Editing a minibinder against a Brevibacillus porteri phosphopantetheinyl transferase

The target was a 4'-phosphopantetheinyl transferase family protein from Brevibacillus porteri, possibly just one domain of it. The site centred on a beta strand near the start of its chain, together with neighbouring strands and loops.

Target sequence: MSHSHKLVAFAFSRDRLLGVDVEHLRHIPEMEQLMSYFHPVEREGILRLPSDEQQQAFFDCWTRKEAFVKATGEGLSRPLDSFFMEKQDGSFTVNGAGIRSGDWKIYGFTPGRGYAGAVAIRRERP

Starting binder, 87 residues: MVNYNIAIIVESEKNGKKKSRSLRFIASSDTSFDKDSVEDFVVAVFRDNENPYEELRDVLREDMPDMDEEAIDEIIEAFKELMEELQ

Structure prediction before any mutation:
Amino acid sequence: MSHSHKLVAFAFSRDRLLGVDVEHLRHIPEMEQLMSYFHPVEREGILRLPSDEQQQAFFDCWTRKEAFVKATGEGLSRPLDSFFMEKQDGSFTVNGAGIRSGDWKIYGFTPGRGYAGAVAIRRERP
Amino acid sequence: MVNYNIAIIVESEKNGKKKSRSLRFIASSDTSFDKDSVEDFVVAVFRDNENPYEELRDVLREDMPDMDEEAIDEIIEAFKELMEELQ
Repeated sequence: MSHSHKLVAFAFSRDRLLGVDVEHLRHIPEMEQLMSYFHPVEREGILRLPSDEQQQAFFDCWTRKEAFVKATGEGLSRPLDSFFMEKQDGSFTVNGAGIRSGDWKIYGFTPGRGYAGAVAIRRERP
Repeated sequence: MVNYNIAIIVESEKNGKKKSRSLRFIASSDTSFDKDSVEDFVVAVFRDNENPYEELRDVLREDMPDMDEEAIDEIIEAFKELMEELQ
């Protein structure tokens, strides 16, 4: 039956900070515990979905948040519940203390069937 | 001179065992006079690809035309090193 699977994602930008994350969709027994690390807005949004849609929504949210904290270079030092993302015109904006409105855009993408992906990019200011 | 911010993530699974490695770095190119009519960023995804290095070169040449060959080589070498670390 199976095989090795390998997925590579690259994100490139001219003069702008960025980060990328991808995750293989899978059953996680601890998903509810992991969602407690998300901002309440995001957690409540996922929990309102039908149960068969929650796994996808969880990984979509997870990859967006991971891409962002990678792009800022903060990683684990920024609590995932200290900010939330809000969909706007096909992308997401980041809301939280110390984050100026419009500084970042987050894009979800599907790297392949069975995966979630996201790119965070810093916007250029005039 | 132009600086390109690059983020790479490799995720693999072999016999149920997952490995993931990621890297961020800057590649510099000495020449660029192309107008910025392209998108703010580019994403390339390779899935179970037998020759990902040549495909990445093609993507970079097409989507980042102001990137010189030395910067492309630097990106390819970083990708090769990341793939080796995954082993």

The binder's first and third strands ran along either side of the target's H5 to S13 stretch, pairing with it through backbone hydrogen bonds, while the binder's helices covered one face. Every structure and binding outcome here was predicted from a computed model, and none was measured. A script chose the edits, always to the binder, and each step was compared with the running best, initially the starting design.

The first step was I6P+M83Q, and with it the binder was predicted to hold the target far less firmly. Binder I6, in the first strand, had rested against target F12, and M83, in the second helix, against target K6. The variant could not be placed reliably, so its contacts were unknown. Proline lacks a backbone NH and fits poorly within a strand, making it the likelier cause, but neither edit was tested alone. Both were dropped.

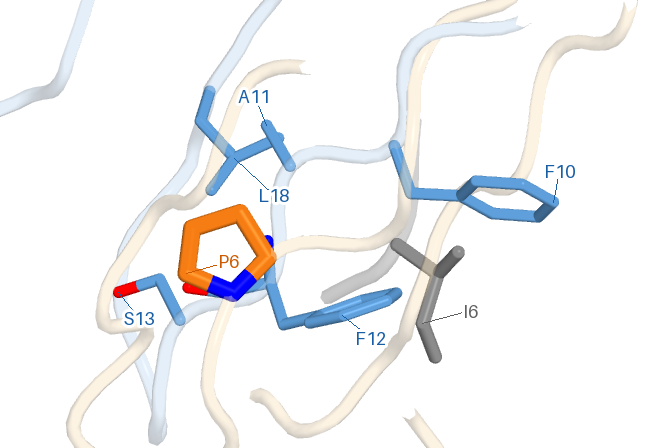
I6P, laid onto the earlier design's pose near target F10, A11, F12, S13 and L18, with the old side chain gray, the new one orange and target residues blue. The close-ups each come from a single predicted structure, whose polar contacts are dashed; the text counts only contacts that most of the models share.

The second step, E13I, was expected to give a tighter hold on the target. This first-strand position kept its backbone pairing with target H5, and the isoleucine added a contact with target H24. A branched, nonpolar side chain suits a strand and can cover a histidine ring, which may explain the gain. The variant became the running best.

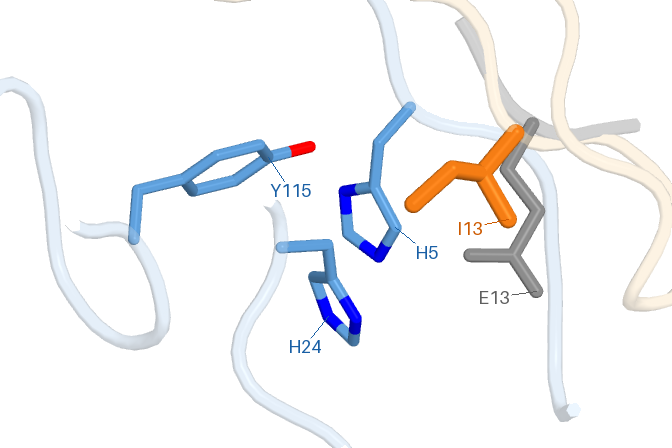
E13I with target H5, H24 and Y115.

In the third step, E39P+A44V greatly improved predicted binding. Binder E39, in a loop, had made a hydrogen bond to target Y107 and a salt bridge with target R123, whereas proline made no lasting contact. In the third strand, V44 kept alanine's backbone pairing with target F10 and added side-chain contact with it. Valine may have filled space beside the ring and proline may have stiffened the loop, but their shares could not be separated. Both edits were carried forward.

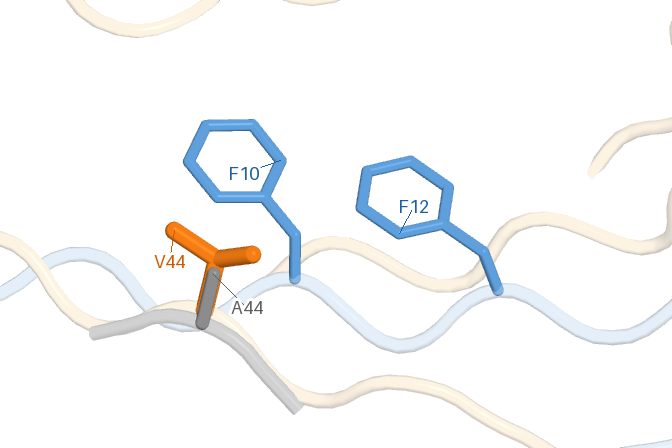
A44V with target F10 and F12.

The fourth step, N3R+E11L, came out worse than the running best in predicted binding. Both positions lay in the first strand, and both kept their backbone pairing, 3 with target D15 and 11 with target L7. Leucine settled against target L7, V22, E23 and Y115 and removed a negative charge near target E23, but it gave up glutamate's hydrogen bond to the backbone of target H24. That bond may have been worth more than the new contacts, although N3R could also have contributed. Neither edit was kept.

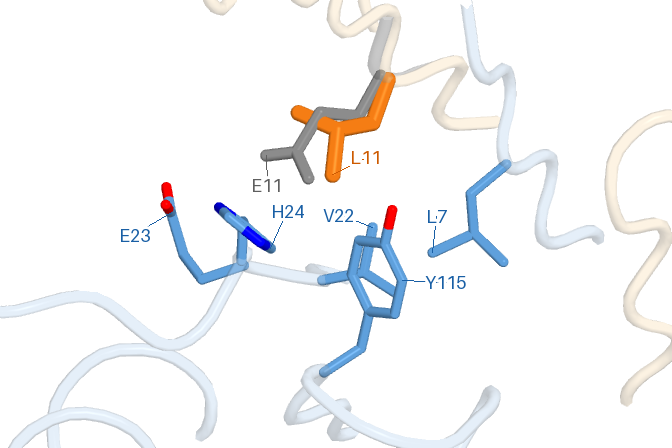
E11L with target L7, V22, E23, H24 and Y115.

The F41K variant of the fifth step was predicted to lose much of its affinity. Binder F41, in the loop before the third strand, had lain against target Y107, V119 and I121. Lysine reached the same residues, but touching a surface is different from suiting it. A flexible, charged chain probably made a poor substitute for an aromatic ring on this hydrophobic patch, and phenylalanine stayed.

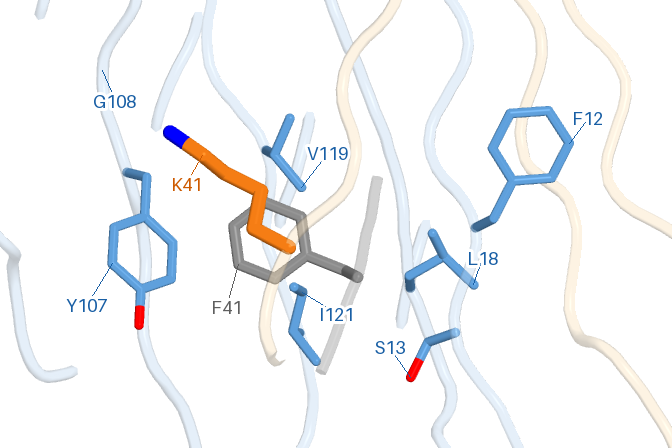
F41K with target F12, S13, L18, Y107, V119 and I121.

In the sixth step, D34E was roughly neutral for the complex's computed affinity. This binder loop aspartate had only grazed target R14, and glutamate found no steady partner. A salt bridge between binder K35 and target E124 also disappeared, at little apparent cost. Keeping the same charge at the edge of the site seemed to matter little, and the running best stood.

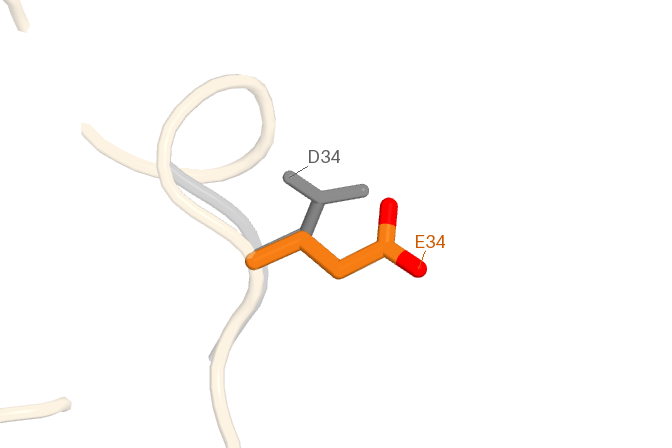
D34E, with no target residue close enough to be drawn.

With F46R+N49D, the seventh step, the modelled hold on the target was far weaker. In the third strand, arginine preserved the backbone pairing with target V8 but lost phenylalanine's contact with target F10. Loop position 49 had no stable target contact as either asparagine or aspartate. The contacts therefore pointed toward F46R, though this pair alone could not establish it. Both edits were set aside.

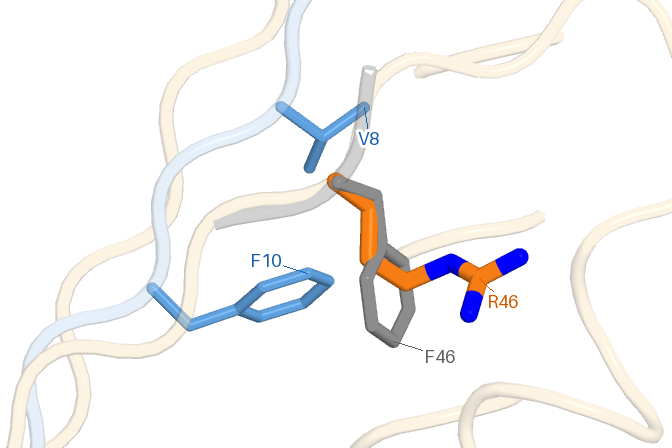
F46R with target V8 and F10.

The eighth step, F33N+F46Y, was expected to leave the target held about as tightly as before. Binder F33, in a loop, had hydrogen-bonded to target R14 through its backbone, and asparagine also bonded to R14. Y46 kept the strand pairing, with its ring now against target V8 instead of F10. This suggested that another aromatic residue could serve there, unless the two edits offset each other. The running best did not change.

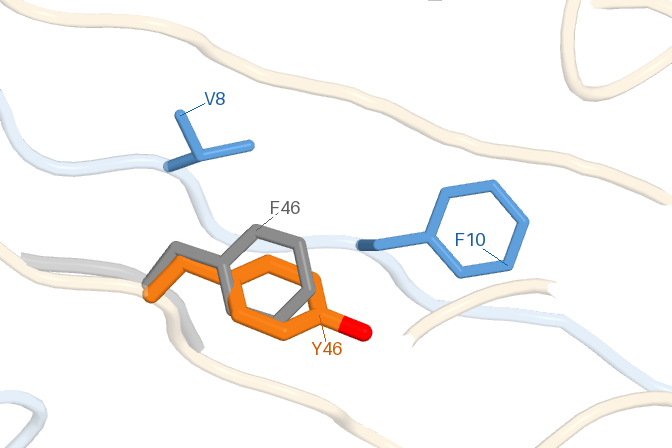
F46Y with target V8 and F10.

In the ninth step, I9E+V44A weakened predicted binding. Binder I9, in the first strand, had nestled against target A9, V20, D21 and V22. Glutamate kept the backbone pairing and formed a salt bridge with target K70, but it lost side-chain contact with A9 and V20 and brought its charge close to that of D21. Returning to alanine at binder position 44 removed a contact with target F10. Either loss of nonpolar contact could have been responsible, and neither edit was retained.

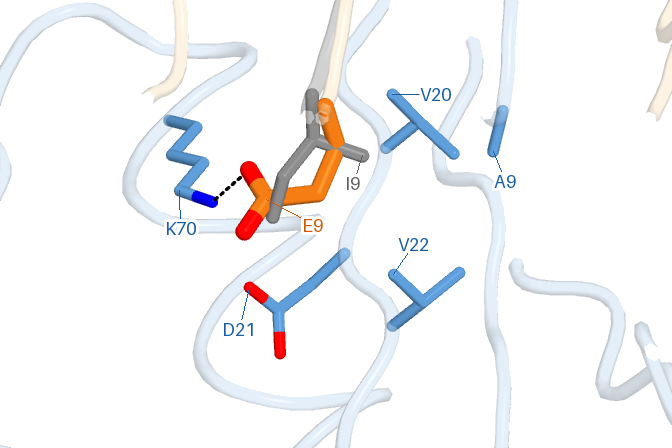
I9E with target A9, V20, D21, V22 and K70.

The tenth step, D48Y, fell far below the running best in predicted binding. Binder D48, in the loop after the third strand, had been hydrogen-bonded to the backbone of target K6, including through its own backbone. Tyrosine merely leaned against K6, and those bonds vanished. The short aspartate had probably fastened the end of the strand pairing in a way a bulky ring could not, so it stayed.

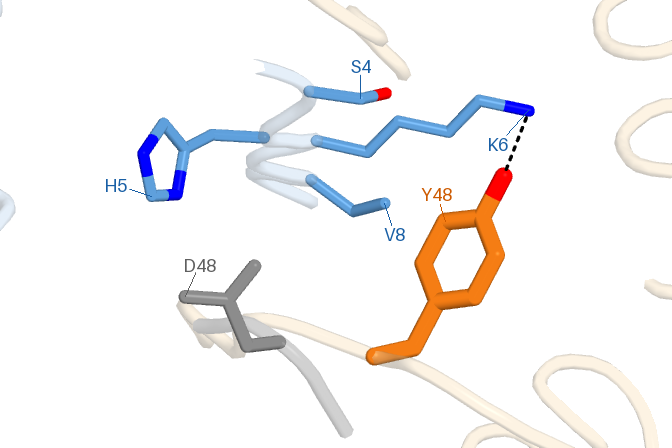
D48Y with target S4, H5, K6 and V8.

The eleventh step's I13E variant was predicted to lose affinity. It reversed the second step, and the two results agreed. Glutamate still paired with target H5 and even hydrogen-bonded to target H24, but isoleucine's nonpolar contact with H24 was gone, as was the bond from binder E11 to the H24 backbone. Covering this histidine appeared more useful than bonding to it from here, and isoleucine remained.

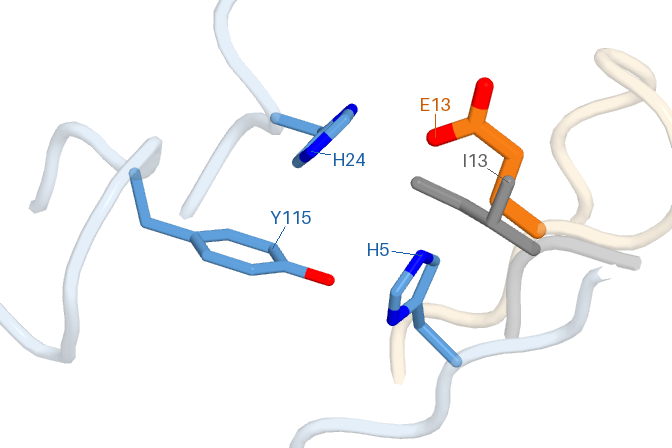
I13E with target H5, H24 and Y115.

In the twelfth step, I6V+R47L enhanced the computed affinity of the complex. Binder V6 touched target F12 as isoleucine had. In the third strand, R47 had contacted target L7 and G112, while leucine contacted only L7. Elsewhere, binder Y4 gained contacts with target F12 and S13, and binder D48 a hydrogen bond to target H5. Leucine may be a better neighbour for the hydrophobic L7, but the gain could not be assigned to either edit. Both entered the running best.

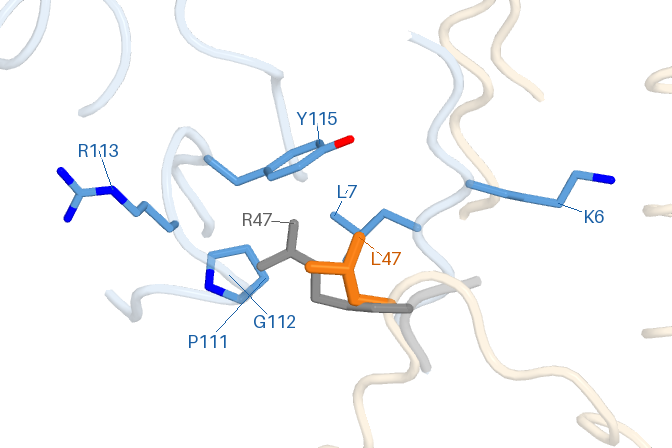
R47L with target K6, L7, P111, G112, R113 and Y115.

With E11L alone, in the thirteenth step, the binder was predicted to hold the target far less firmly. No trustworthy arrangement of the complex emerged, so there were no new contacts to inspect. The result reinforced the inference that glutamate's bond to the target H24 backbone mattered despite the like charge of target E23 nearby. The contacts did not explain why the loss exceeded that of the fourth step. The edit was dropped.

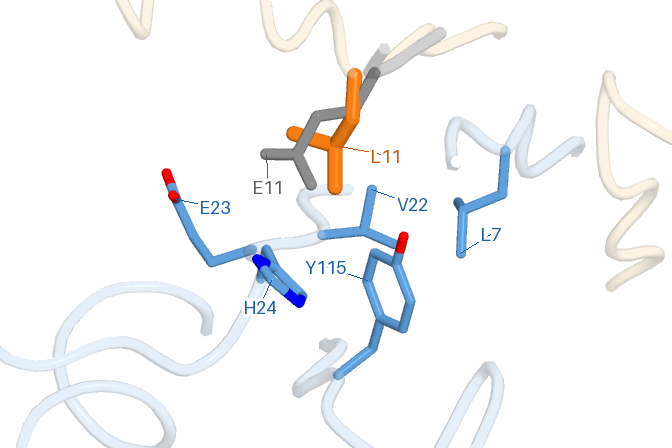
E11L with target L7, V22, E23, H24 and Y115.

The fourteenth step, A7S+F41K, was expected to give a much weaker hold. In the first strand, serine kept alanine's pairing with target A11, touched target L18 and G19, and hydrogen-bonded to the backbone of target V20. Binder K41 paired with the target F12 backbone but left the Y107, V119 and I121 patch. Since F41K had already caused a large predicted loss alone, it could account for this one, leaving serine's effect unknown. Neither edit was adopted.

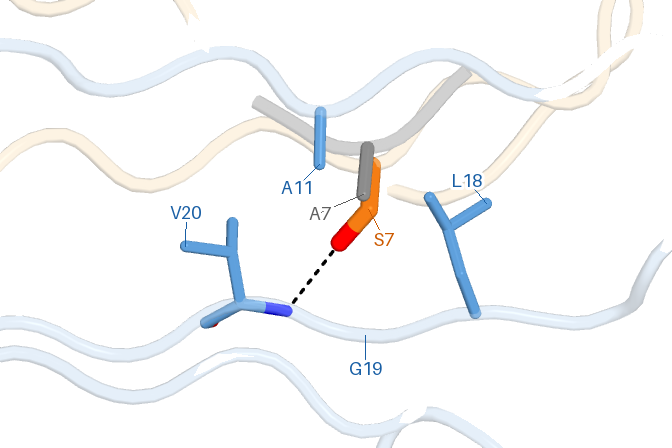
A7S with target A11, L18, G19 and V20.

In the fifteenth step, F46R by itself greatly weakened predicted binding. Again the backbone pairing with target V8 survived while the contact with target F10 went, and this time N49D was absent. Read alongside the apparent tolerance for tyrosine, this suggested that the position needed a ring against the hydrophobic V8 and F10 surface and was ill suited to a charge. Phenylalanine was kept.

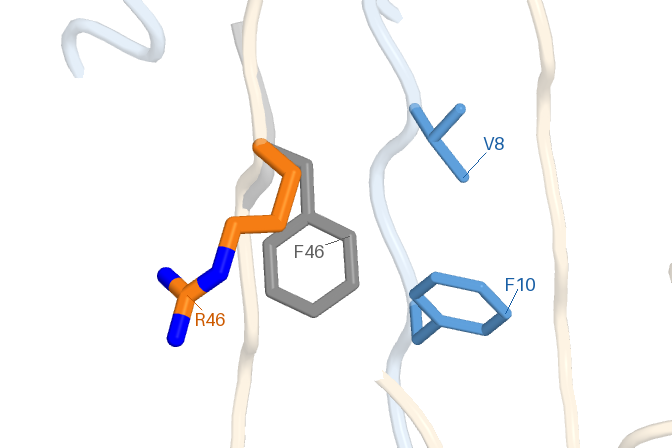
F46R with target V8 and F10.

The sixteenth step, I9A+D40F, was far worse than the running best in predicted binding. Alanine at binder position 9 kept its strand pairing but no longer reached target A9 or V22 with its side chain. Binder D40, in a loop, had made a salt bridge with target R16 and a backbone hydrogen bond to target S13. Phenylalanine lost both and turned toward target Y107, V119 and I121, the patch binder F41 had occupied. An underfilled site at 9 and a disturbed loop were both plausible causes, and both edits were discarded.

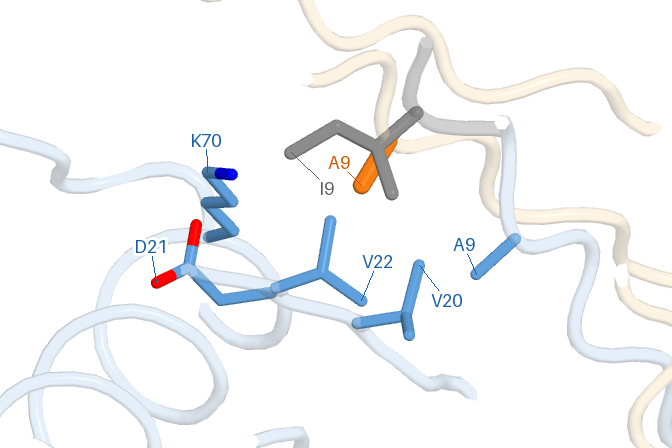
I9A with target A9, V20, D21, V22 and K70.

The overall best design came from the twelfth step and carried I6V+E13I+E39P+A44V+R47L. Its interface was modelled with confidence, and it was predicted to bind far better than the starting design.

Final binder: MVNYNVAIIVESIKNGKKKSRSLRFIASSDTSFDKDSVPDFVVVVFLDNENPYEELRDVLREDMPDMDEEAIDEIIEAFKELMEELQ

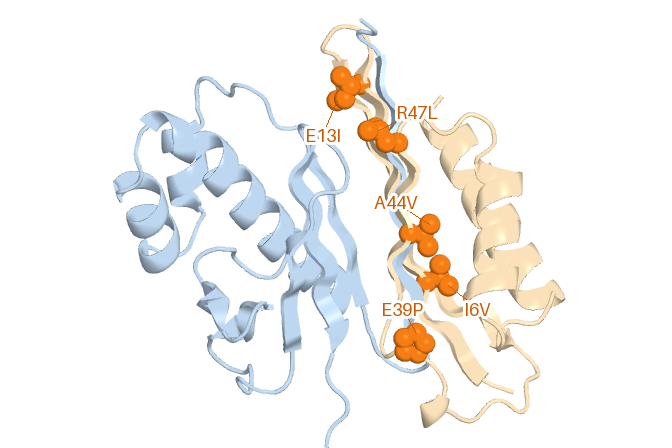
The whole final complex, with the target pale blue, the binder pale orange and the side chains that differ from the start as orange spheres.

For this target, the predictions favored a binder that paired with both edges of the exposed strand and covered the hydrophobic surfaces around it. The clearest preferences, supported by single edits, were for phenylalanine at binder position 41 against target Y107, V119 and I121, an aromatic ring at 46 beside target V8 and F10, and isoleucine at 13 against target H24. They also favored two acidic binder residues that bonded to the target's backbone, E11 at H24 and D48 at K6.

Evidence from paired edits was less certain. It favored keeping binder I9 against target V20 and V22 and binder D40 beside target R16, along with valine at 6 and 44, proline at 39 and leucine at 47. The predictions argued against a positive charge at 41 or 46, leucine at 11, a bulky ring at 48 and, more tentatively, proline within the first strand. A new contact helped little by itself, and the favored designs matched each side chain to the chemistry of the surface beneath it.